# Binding a Greasy Patch Ringed by Charge: A Nanobody on an S4 Domain

Some protein surfaces offer a binder two kinds of chemistry at once. Here a hydrophobic patch, spread over a helix, a loop and neighboring strands, lies among acidic and basic side chains. A binder must cover the greasy part without stranding the charges, and the two demands compete for the same few loops.

The target is an RNA-binding S4 domain protein from Thermodesulfobium, and the sequence shown may be only one domain of it. The binder is a nanobody, a single antibody domain that reaches its target mainly through three loops. Structures and outcomes alike were computed, not measured: each change was judged in silico, by how a model rated the interface.

Target sequence: MRLDKWLKVTGLIKRRAIAKEMCESGFVLVNGRIGKPDYSVRVGDKIEIVSPKLVTVIVEDELPKRGFGYKIST

Starting nanobody: EVQLQASGGGLVQPGGSLRLSCAASGITLSNYLNSWYRQAPGKQREVVATITTEGRAGYQDSVEGRFTISRDMAKNTVYLQMNSLKPEDTAVYFCNAFQFFPGRRRYWGQGTQVTVSS

In silico complex, binder last:
Amino acid sequence: MRLDKWLKVTGLIKRRAIAKEMCESGFVLVNGRIGKPDYSVRVGDKIEIVSPKLVTVIVEDELPKRGFGYKIST
Amino acid sequence: EVQLQASGGGLVQPGGSLRLSCAASGITLSNYLNSWYRQAPGKQREVVATITTEGRAGYQDSVEGRFTISRDMAKNTVYLQMNSLKPEDTAVYFCNAFQFFPGRRRYWGQGTQVTVSS
Repeated sequence: MRLDKWLKVTGLIKRRAIAKEMCESGFVLVNGRIGKPDYSVRVGDKIEIVSPKLVTVIVEDELPKRGFGYKIST
Repeated sequence: EVQLQASGGGLVQPGGSLRLSCAASGITLSNYLNSWYRQAPGKQREVVATITTEGRAGYQDSVEGRFTISRDMAKNTVYLQMNSLKPEDTAVYFCNAFQFFPGRRRYWGQGTQVTVSS
């Protein structure tokens, strides 16, 4: 699943268009690198979402449902 | 009035180094996500490096390990150290300050040309 869609489907970012813009603007890191909107998410990926606070998650499902498919990382 | 002044571009040979600077006035850079973008002829502008308000740096795959973003809070300036330059790094480089929340604000600097050619 595309990163921008995955962020929307999980509910980590509420709107697909916002998720895409955040990826394109460098607010989303995948394994420490800038995540492009079309990056294919994989189980075990570390996703860091920046703004206003850093939220770090570990991908548990590449095809998630709302509210699922990740765990919060500290 | 907000101004971002990018500088430090030039002509270098492959394997060379350059340091770009982006000095800001009218805003405090630490309140924004600071980024360097580049745009090659005929291509879309792309983000190559980011540094967060908390100091977390992120890089595009193609520059990771070669470019380093940093900032000097006393000078209100963000830097891009570019090492091991390749011809594909040839582009106009732009600095950017972006605050997505609460009130989505974005400021661009003027471009500085980087040319990597033998």

Residues are numbered sequentially along each chain, not by an antibody scheme. On the target, Ile18, Glu21, Met22 and Ser25 lie on a helix, Gly26 and Phe27 on the loop after it, and Leu29, Glu48, Val50 and Leu54 on strands. In the starting model, the binder's Phe100 covered Ile18, Met22 and Phe27, its Arg104 paired with Glu21, and its Arg56 paired with Glu48. Binder residues Asp61 and Glu64, in the framework, both faced the target's Arg33.

## The third loop and its neighbors

The first step was a single substitution in the third loop, Gln99Arg. Gln99Arg on the target: a probable improvement, by prediction, and the substitution was carried forward. Neither the old glutamine nor the new arginine held a steady contact with the target. The change swaps a neutral polar side chain for a positively charged one, but the contacts do not explain the gain.

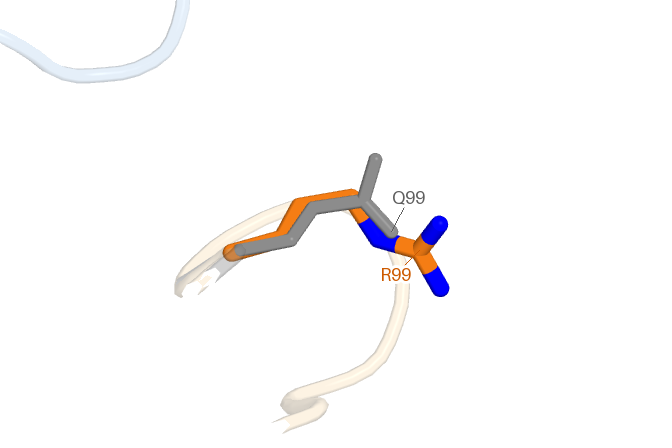
Gln99Arg in close-up, with the old side chain gray, the new one orange and no target residue near enough to appear in the usual blue. Only one of the repeated predictions is pictured each time, with dashes for its possible hydrogen bonds; a bond that most other predictions lack is treated as absent in the text.

The next step combined Thr50Leu + Thr52Tyr + Phe100Met + Arg104Lys. For this variant the predicted affinity change was a large loss, and the working design stayed as it was. Before the change, Thr50 rested on Gly26, Thr52 on Val50, and Phe100 on Ile18, Glu21, Met22 and Phe27, while Arg104 formed a salt bridge with Glu21. The model gave no trustworthy placement for the variant, so its new contacts cannot be read, and the loss cannot be assigned to any one of the four.

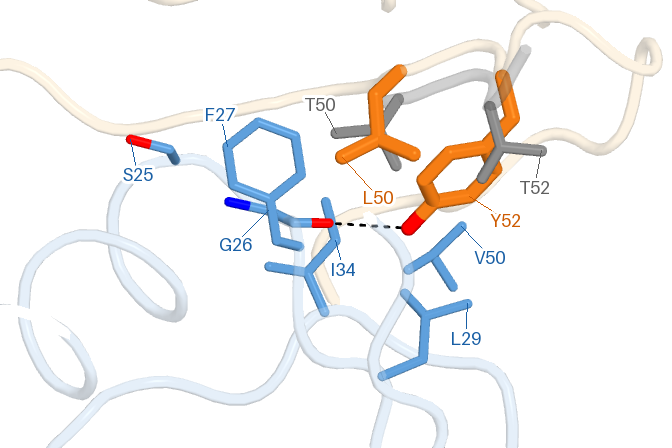
Thr50Leu and Thr52Tyr beside the target's Gly26, Phe27, Leu29, Ile34 and Val50.

## The first loop and the Phe27 surface

Leu33, in the first loop, lay against the target's Phe27, and this step tested Leu33Met. Carrying Leu33Met, the binder was predicted to bind worse than the working design, which was kept. The methionine still covered Phe27 and reached Gly26 as well. A longer hydrophobic side chain thus gained a neighbor without a predicted benefit, and the contacts do not show why.

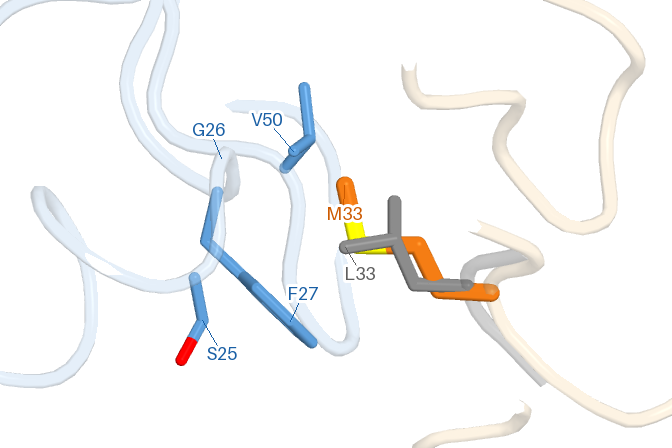
Leu33Met near the target's Ser25, Gly26, Phe27 and Val50.

The following step joined Ser35Val + Ala57Val + Tyr59Leu + Phe98Tyr. The flag on this set was a possible affinity loss, predicted to be large, and none of it was kept. Ser35 had sat near Ser25 and Ala57 near Leu29, both only loosely. Tyr59 had shared a backbone-to-backbone hydrogen bond with Ile34, and Phe98 had covered Glu21, Ser25 and Phe27. The variant's pose was too uncertain to show what became of these contacts, and the four changes cannot be told apart.

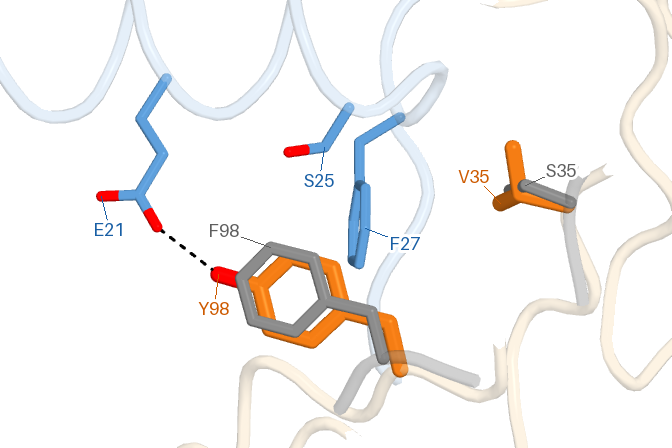
Ser35Val and Phe98Tyr facing the target's Glu21, Ser25 and Phe27.

## The second loop beside Ile34

Gly58, in the second loop, has no side chain and ran close to the target's Leu29, Gly32 and Ile34. The substitution was Gly58Glu. Affinity after Gly58Glu was predicted to stand far below that of the working design, which did not change. No reliable pose came with the variant. One inference is size: glutamate puts a sizable side chain where there had been none, in a place already near the target.

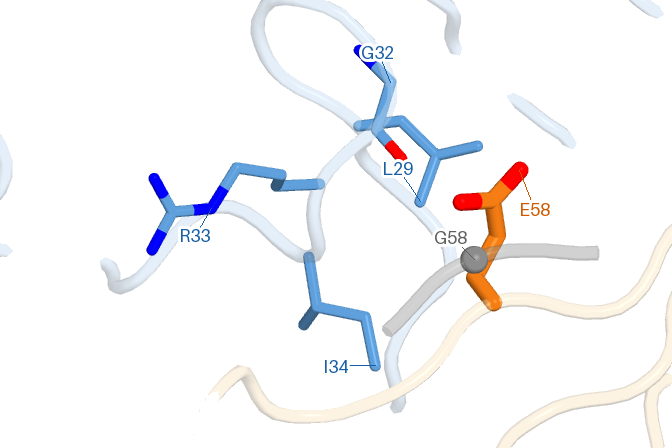
Gly58Glu beside the target's Leu29, Gly32, Arg33 and Ile34.

The same position changed again in Gly58Ser + Phe98Tyr + Phe101Tyr + Arg106Phe. Scoring this combination suggested much poorer predicted binding to the target, and the working design was retained. Phe101 had rested on Ser51, and Arg106 had made a hydrogen bond to Ser25. Phenylalanine cannot replace arginine's charge or its hydrogen bonding, which may have contributed. With four changes and no dependable pose, that remains a guess.

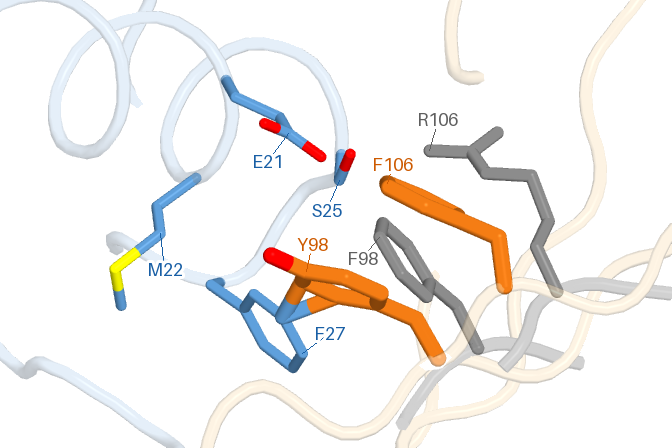
Phe98Tyr and Arg106Phe near the target's Glu21, Met22, Ser25 and Phe27.

## The arginines opposite the acids

Arg104, in the third loop, formed a salt bridge with the target's Glu21, and here it alone was replaced, by Arg104His. Arg104His on the target: a probable impairment, predicted to be large, so the arginine stayed. Histidine kept a hydrogen bond to Glu21 and lay against it, but the salt bridge was gone, and Phe100 no longer touched Glu21. The likely reason is charge, since histidine is mostly neutral near neutral pH and so a weaker partner for an acid.

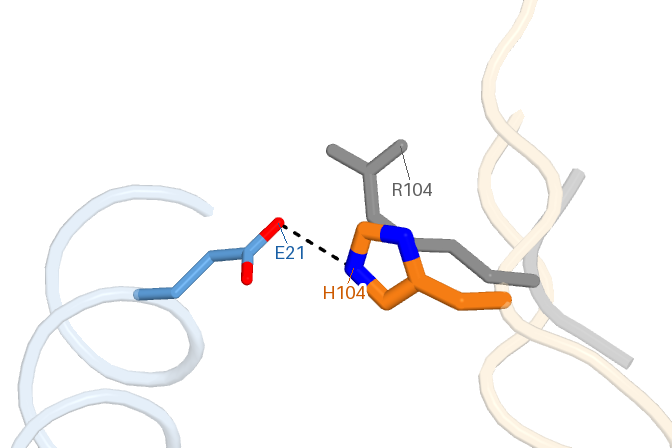
Arg104His beside the target's Glu21.

Arg56, in the second loop, covered Leu29 and paired with Glu48. It was altered in Leu33Ile + Arg56Glu + Phe100Trp + Phe101Tyr. The predicted affinity change for this variant was again a large loss, and nothing was carried forward. Arg56Glu sets a negative charge where a positive one had faced an acid, so repulsion is a reasonable suspicion. The model was not sure where the variant sat, however, and the other three changes may share the blame.

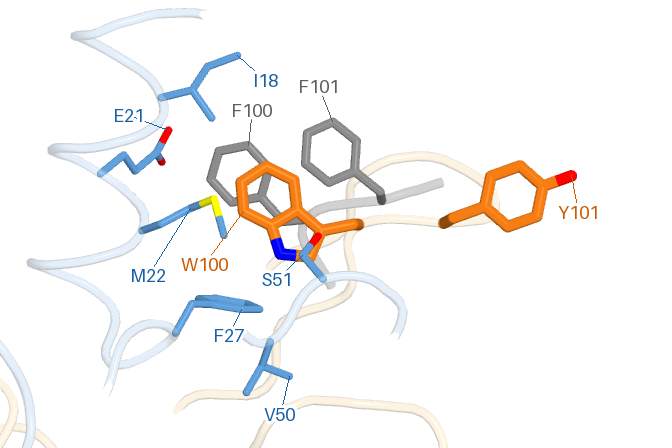
Phe100Trp and Phe101Tyr laid onto the earlier design's pose, near the target's Ile18, Glu21, Met22, Phe27, Val50 and Ser51.

## The crowded center

Phe98 had covered Glu21, Ser25 and Phe27 from the third loop. This step removed its side chain altogether, with Phe98Gly. Carrying Phe98Gly, the binder was predicted to bind better than the working design, and the glycine was kept. It came only loosely near Phe27. Elsewhere, the framework's Val47 gained Gly26, and Arg56 exchanged Leu29 for Leu54, while Phe100 lost Ile18. Removing a bulky ring may have let the surrounding residues settle differently, although direct contact was given up.

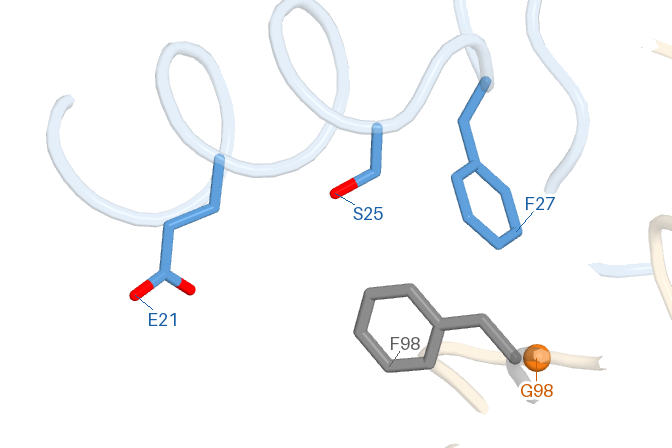
Phe98Gly beside the target's Glu21, Ser25 and Phe27.

Next came four substitutions in the first two loops, Leu33Thr + Thr50Met + Ala57Thr + Tyr59Leu. The flag on this set was a possible affinity gain by prediction, and all four entered the working design. Thr33 kept Phe27 but lost Val50. Met50 held Gly26 and added Leu29 and Ile34, while Thr57 stayed loosely near Leu29. The backbone hydrogen bond between residue 59 and Ile34 survived. In the third loop, Phe100 gained Ser25 and Phe101 gained Ser51. Methionine's longer hydrophobic side chain suits the greasy surface it reached, but the gain belongs to the set, not to any one member.

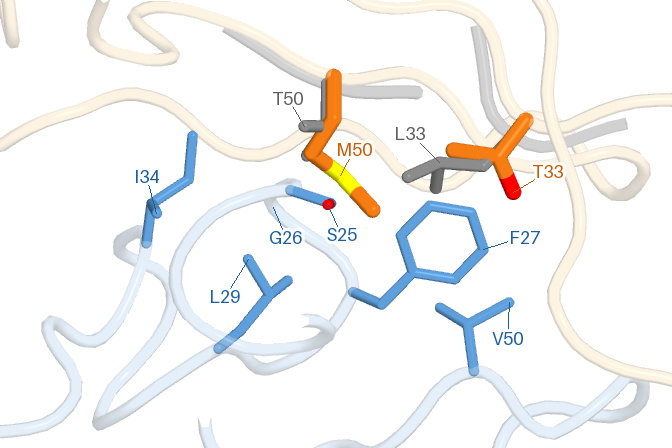
Leu33Thr and Thr50Met near the target's Ser25, Gly26, Phe27, Leu29, Ile34 and Val50.

One member of that set was then reversed alone, as Leu59Tyr. Affinity after Leu59Tyr was predicted to stand level with that of the working design, which kept its leucine. The backbone hydrogen bond to Ile34 was present with either residue, though Met50 lost its contact with Leu29. Since the bond does not involve the side chain, the identity of residue 59 probably matters little here.

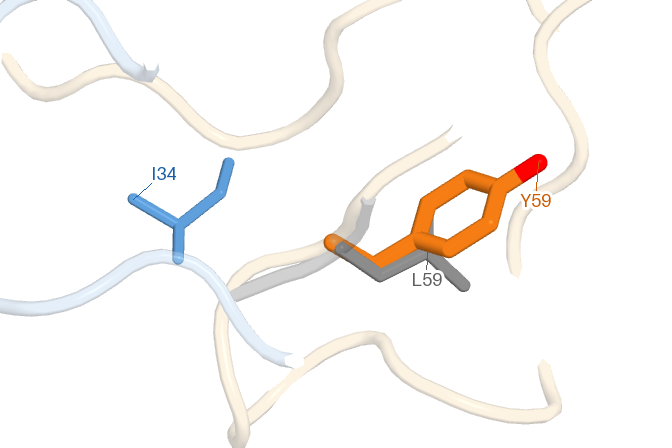
Leu59Tyr beside the target's Ile34.

Thr52, in the second loop, sat loosely near the target's Val50, and the step was Thr52Phe. Scoring Thr52Phe suggested much poorer predicted binding, and the threonine remained. The new ring did find hydrophobic partners in Phe27, Leu29 and Val50, and Met50 gained Phe27. In exchange, Val47 lost Gly26, Met50 lost Leu29 and Phe100 lost Ser25. The ring's bulk may have displaced its neighbors, so that new contact came at the cost of old.

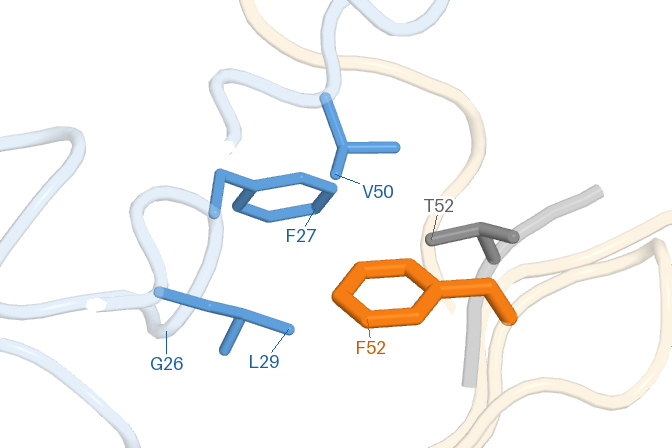
Thr52Phe among the target's Gly26, Phe27, Leu29 and Val50.

## The third loop against the helix

In the working design Phe100 lay across Glu21, Met22, Ser25 and Phe27. This step was Phe100Leu. Phe100Leu on the target: a probable impairment, with a large predicted loss, and the phenylalanine was kept. Leucine held only Met22 and Phe27, while Arg56 lost Leu54 and Phe101 lost Ser51. The smaller, non-aromatic side chain probably covers too little of this surface.

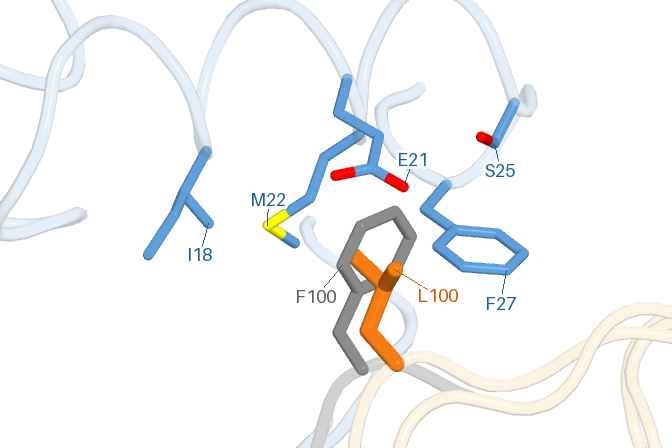
Phe100Leu against the target's Ile18, Glu21, Met22, Ser25 and Phe27.

Four positions then moved together in Met50Val + Leu59Ile + Arg99Ile + Arg104Leu. For this variant the predicted affinity change was a large loss, and the working design stood. Val50 lost Leu29 but kept Gly26 and Ile34, Ile59 kept its backbone bond, and Ile99 touched Phe27 and Ser51 lightly. Leu104 lay against Glu21 and Phe27 without a salt bridge. Phe100 gained Ile18 and a hydrogen bond from its own backbone to Ser51, but lost Ser25. Phe101 moved from Ser51 to Pro52, and Arg56 lost Leu54. Leaving Glu21 without its charged partner at position 104 is one plausible cause among four changes.

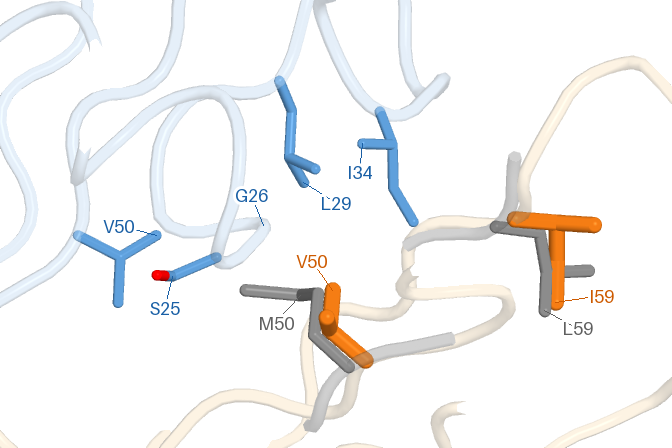
Met50Val and Leu59Ile near the target's Ser25, Gly26, Leu29, Ile34 and Val50.

Arg106, also in the third loop, by now formed a salt bridge with Glu21 as well as its hydrogen bond to Ser25. The substitution was Arg106Gly. Carrying Arg106Gly, the binder was predicted to bind far worse than the working design, and the arginine was retained. Glycine made no steady contact. Phe100 and Pro102 gained Ile18, but Phe100 lost Ser25, Phe101 lost Ser51 and Arg56 lost Leu54. The simplest inference is that glycine can supply neither the charge nor the side-chain hydrogen bond.

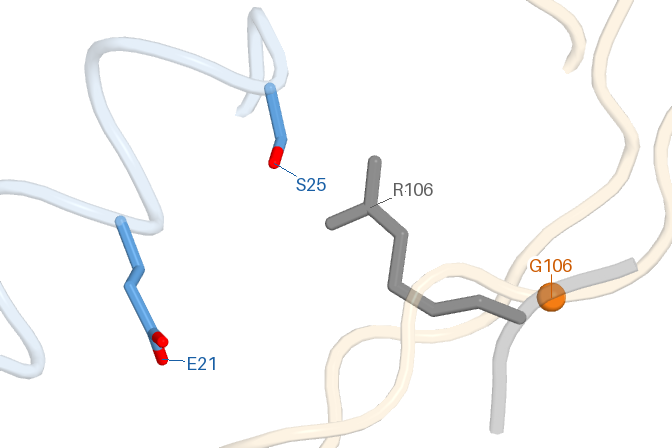
Arg106Gly beside the target's Glu21 and Ser25.

## Beneath the loops and at the far edge

Ser35, in the first loop, came only loosely near the target's Ser25. The step was Ser35Phe. The flag on Ser35Phe was a possible affinity loss, predicted to be large, and the serine stayed. The ring covered Gly26 and Phe27, Tyr37 gained a side-chain hydrogen bond to the backbone of Ser25, and Phe100 gained Ile18. Yet Val47 and Phe100 both lost Ser25, and Met50 lost Gly26. A large side chain in place of a small one may have pushed its neighbors aside.

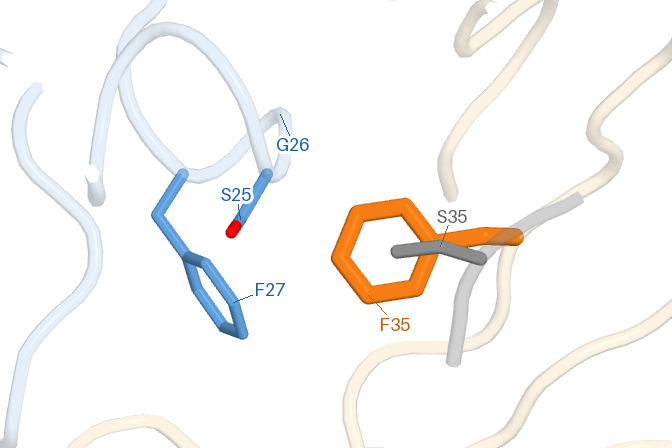
Ser35Phe near the target's Ser25, Gly26 and Phe27.

The last step returned to Arg56, which now covered Leu29 and Leu54 while paired with Glu48. The substitution was Arg56Phe. Affinity after Arg56Phe was predicted to stand far below that of the working design, which was left unchanged. Phe56 lay against Ile18 instead, and all of the arginine's former contacts were gone. An uncharged ring cannot pair with Glu48, which probably accounts for part of the loss.

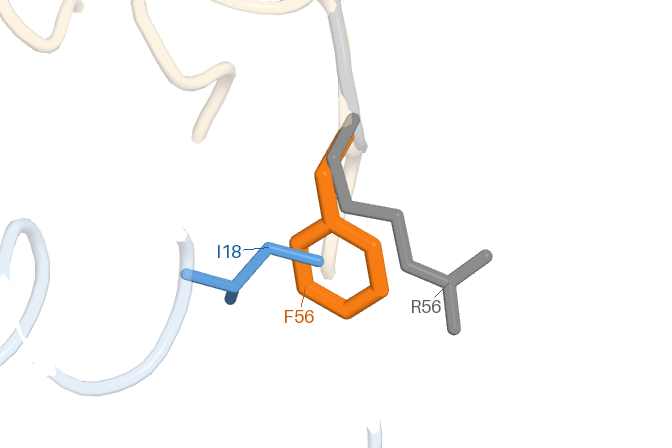
Arg56Phe beside the target's Ile18, with the old binder laid onto the new pose.

The best design overall was therefore the one reached with the Leu33Thr set, carrying Gln99Arg, Phe98Gly, Leu33Thr, Thr50Met, Ala57Thr and Tyr59Leu. Its predicted binding was far better than the starting nanobody's, and the model was confident of its interface.

Final nanobody: EVQLQASGGGLVQPGGSLRLSCAASGITLSNYTNSWYRQAPGKQREVVAMITTEGRTGLQDSVEGRFTISRDMAKNTVYLQMNSLKPEDTAVYFCNAGRFFPGRRRYWGQGTQVTVSS

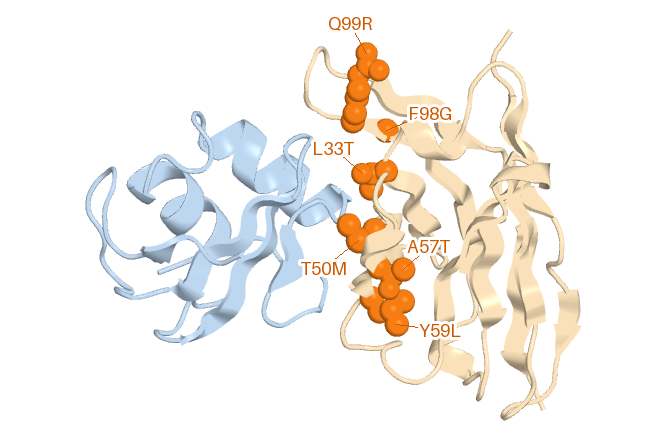
The whole final complex, with the target pale blue, the binder pale orange and the side chains that differ from the start shown as orange spheres.

## What this target wants from a binder

The predictions favor a binder that places positive charge opposite the target's acids. Arg104 and Arg106 meet Glu21, and Arg56 meets Glu48. Replacing any of the three alone was predicted to cost a great deal, even when histidine kept a hydrogen bond. Lysine at position 104 was tried only in company, so it remains unjudged.

Between these charges, the predictions favor Phe100 over the helix and Phe27. Leucine was predicted to be much worse; methionine and tryptophan appeared only in losing combinations. At position 50, methionine suits the surface formed by Gly26, Leu29 and Ile34, though its gain was shared with three other changes. Threonine at position 33 carries the same doubt, while methionine there was predicted to be worse than leucine.

Small residues also matter. Glycine was predicted to beat phenylalanine at position 98, and the predictions advise against glutamate at 58 and phenylalanine at 35 or 52. Those two phenylalanines gained hydrophobic contacts and were still predicted to lose, so added contact is a poor guide when neighbors are displaced. At position 59, the backbone bond to Ile34 is worth keeping, while leucine and tyrosine look interchangeable. Arg99 is favored over glutamine for reasons the contacts do not reveal. Asp61 and Glu64, facing the target's Arg33, were never varied; their charges suit that site, but their importance is untested.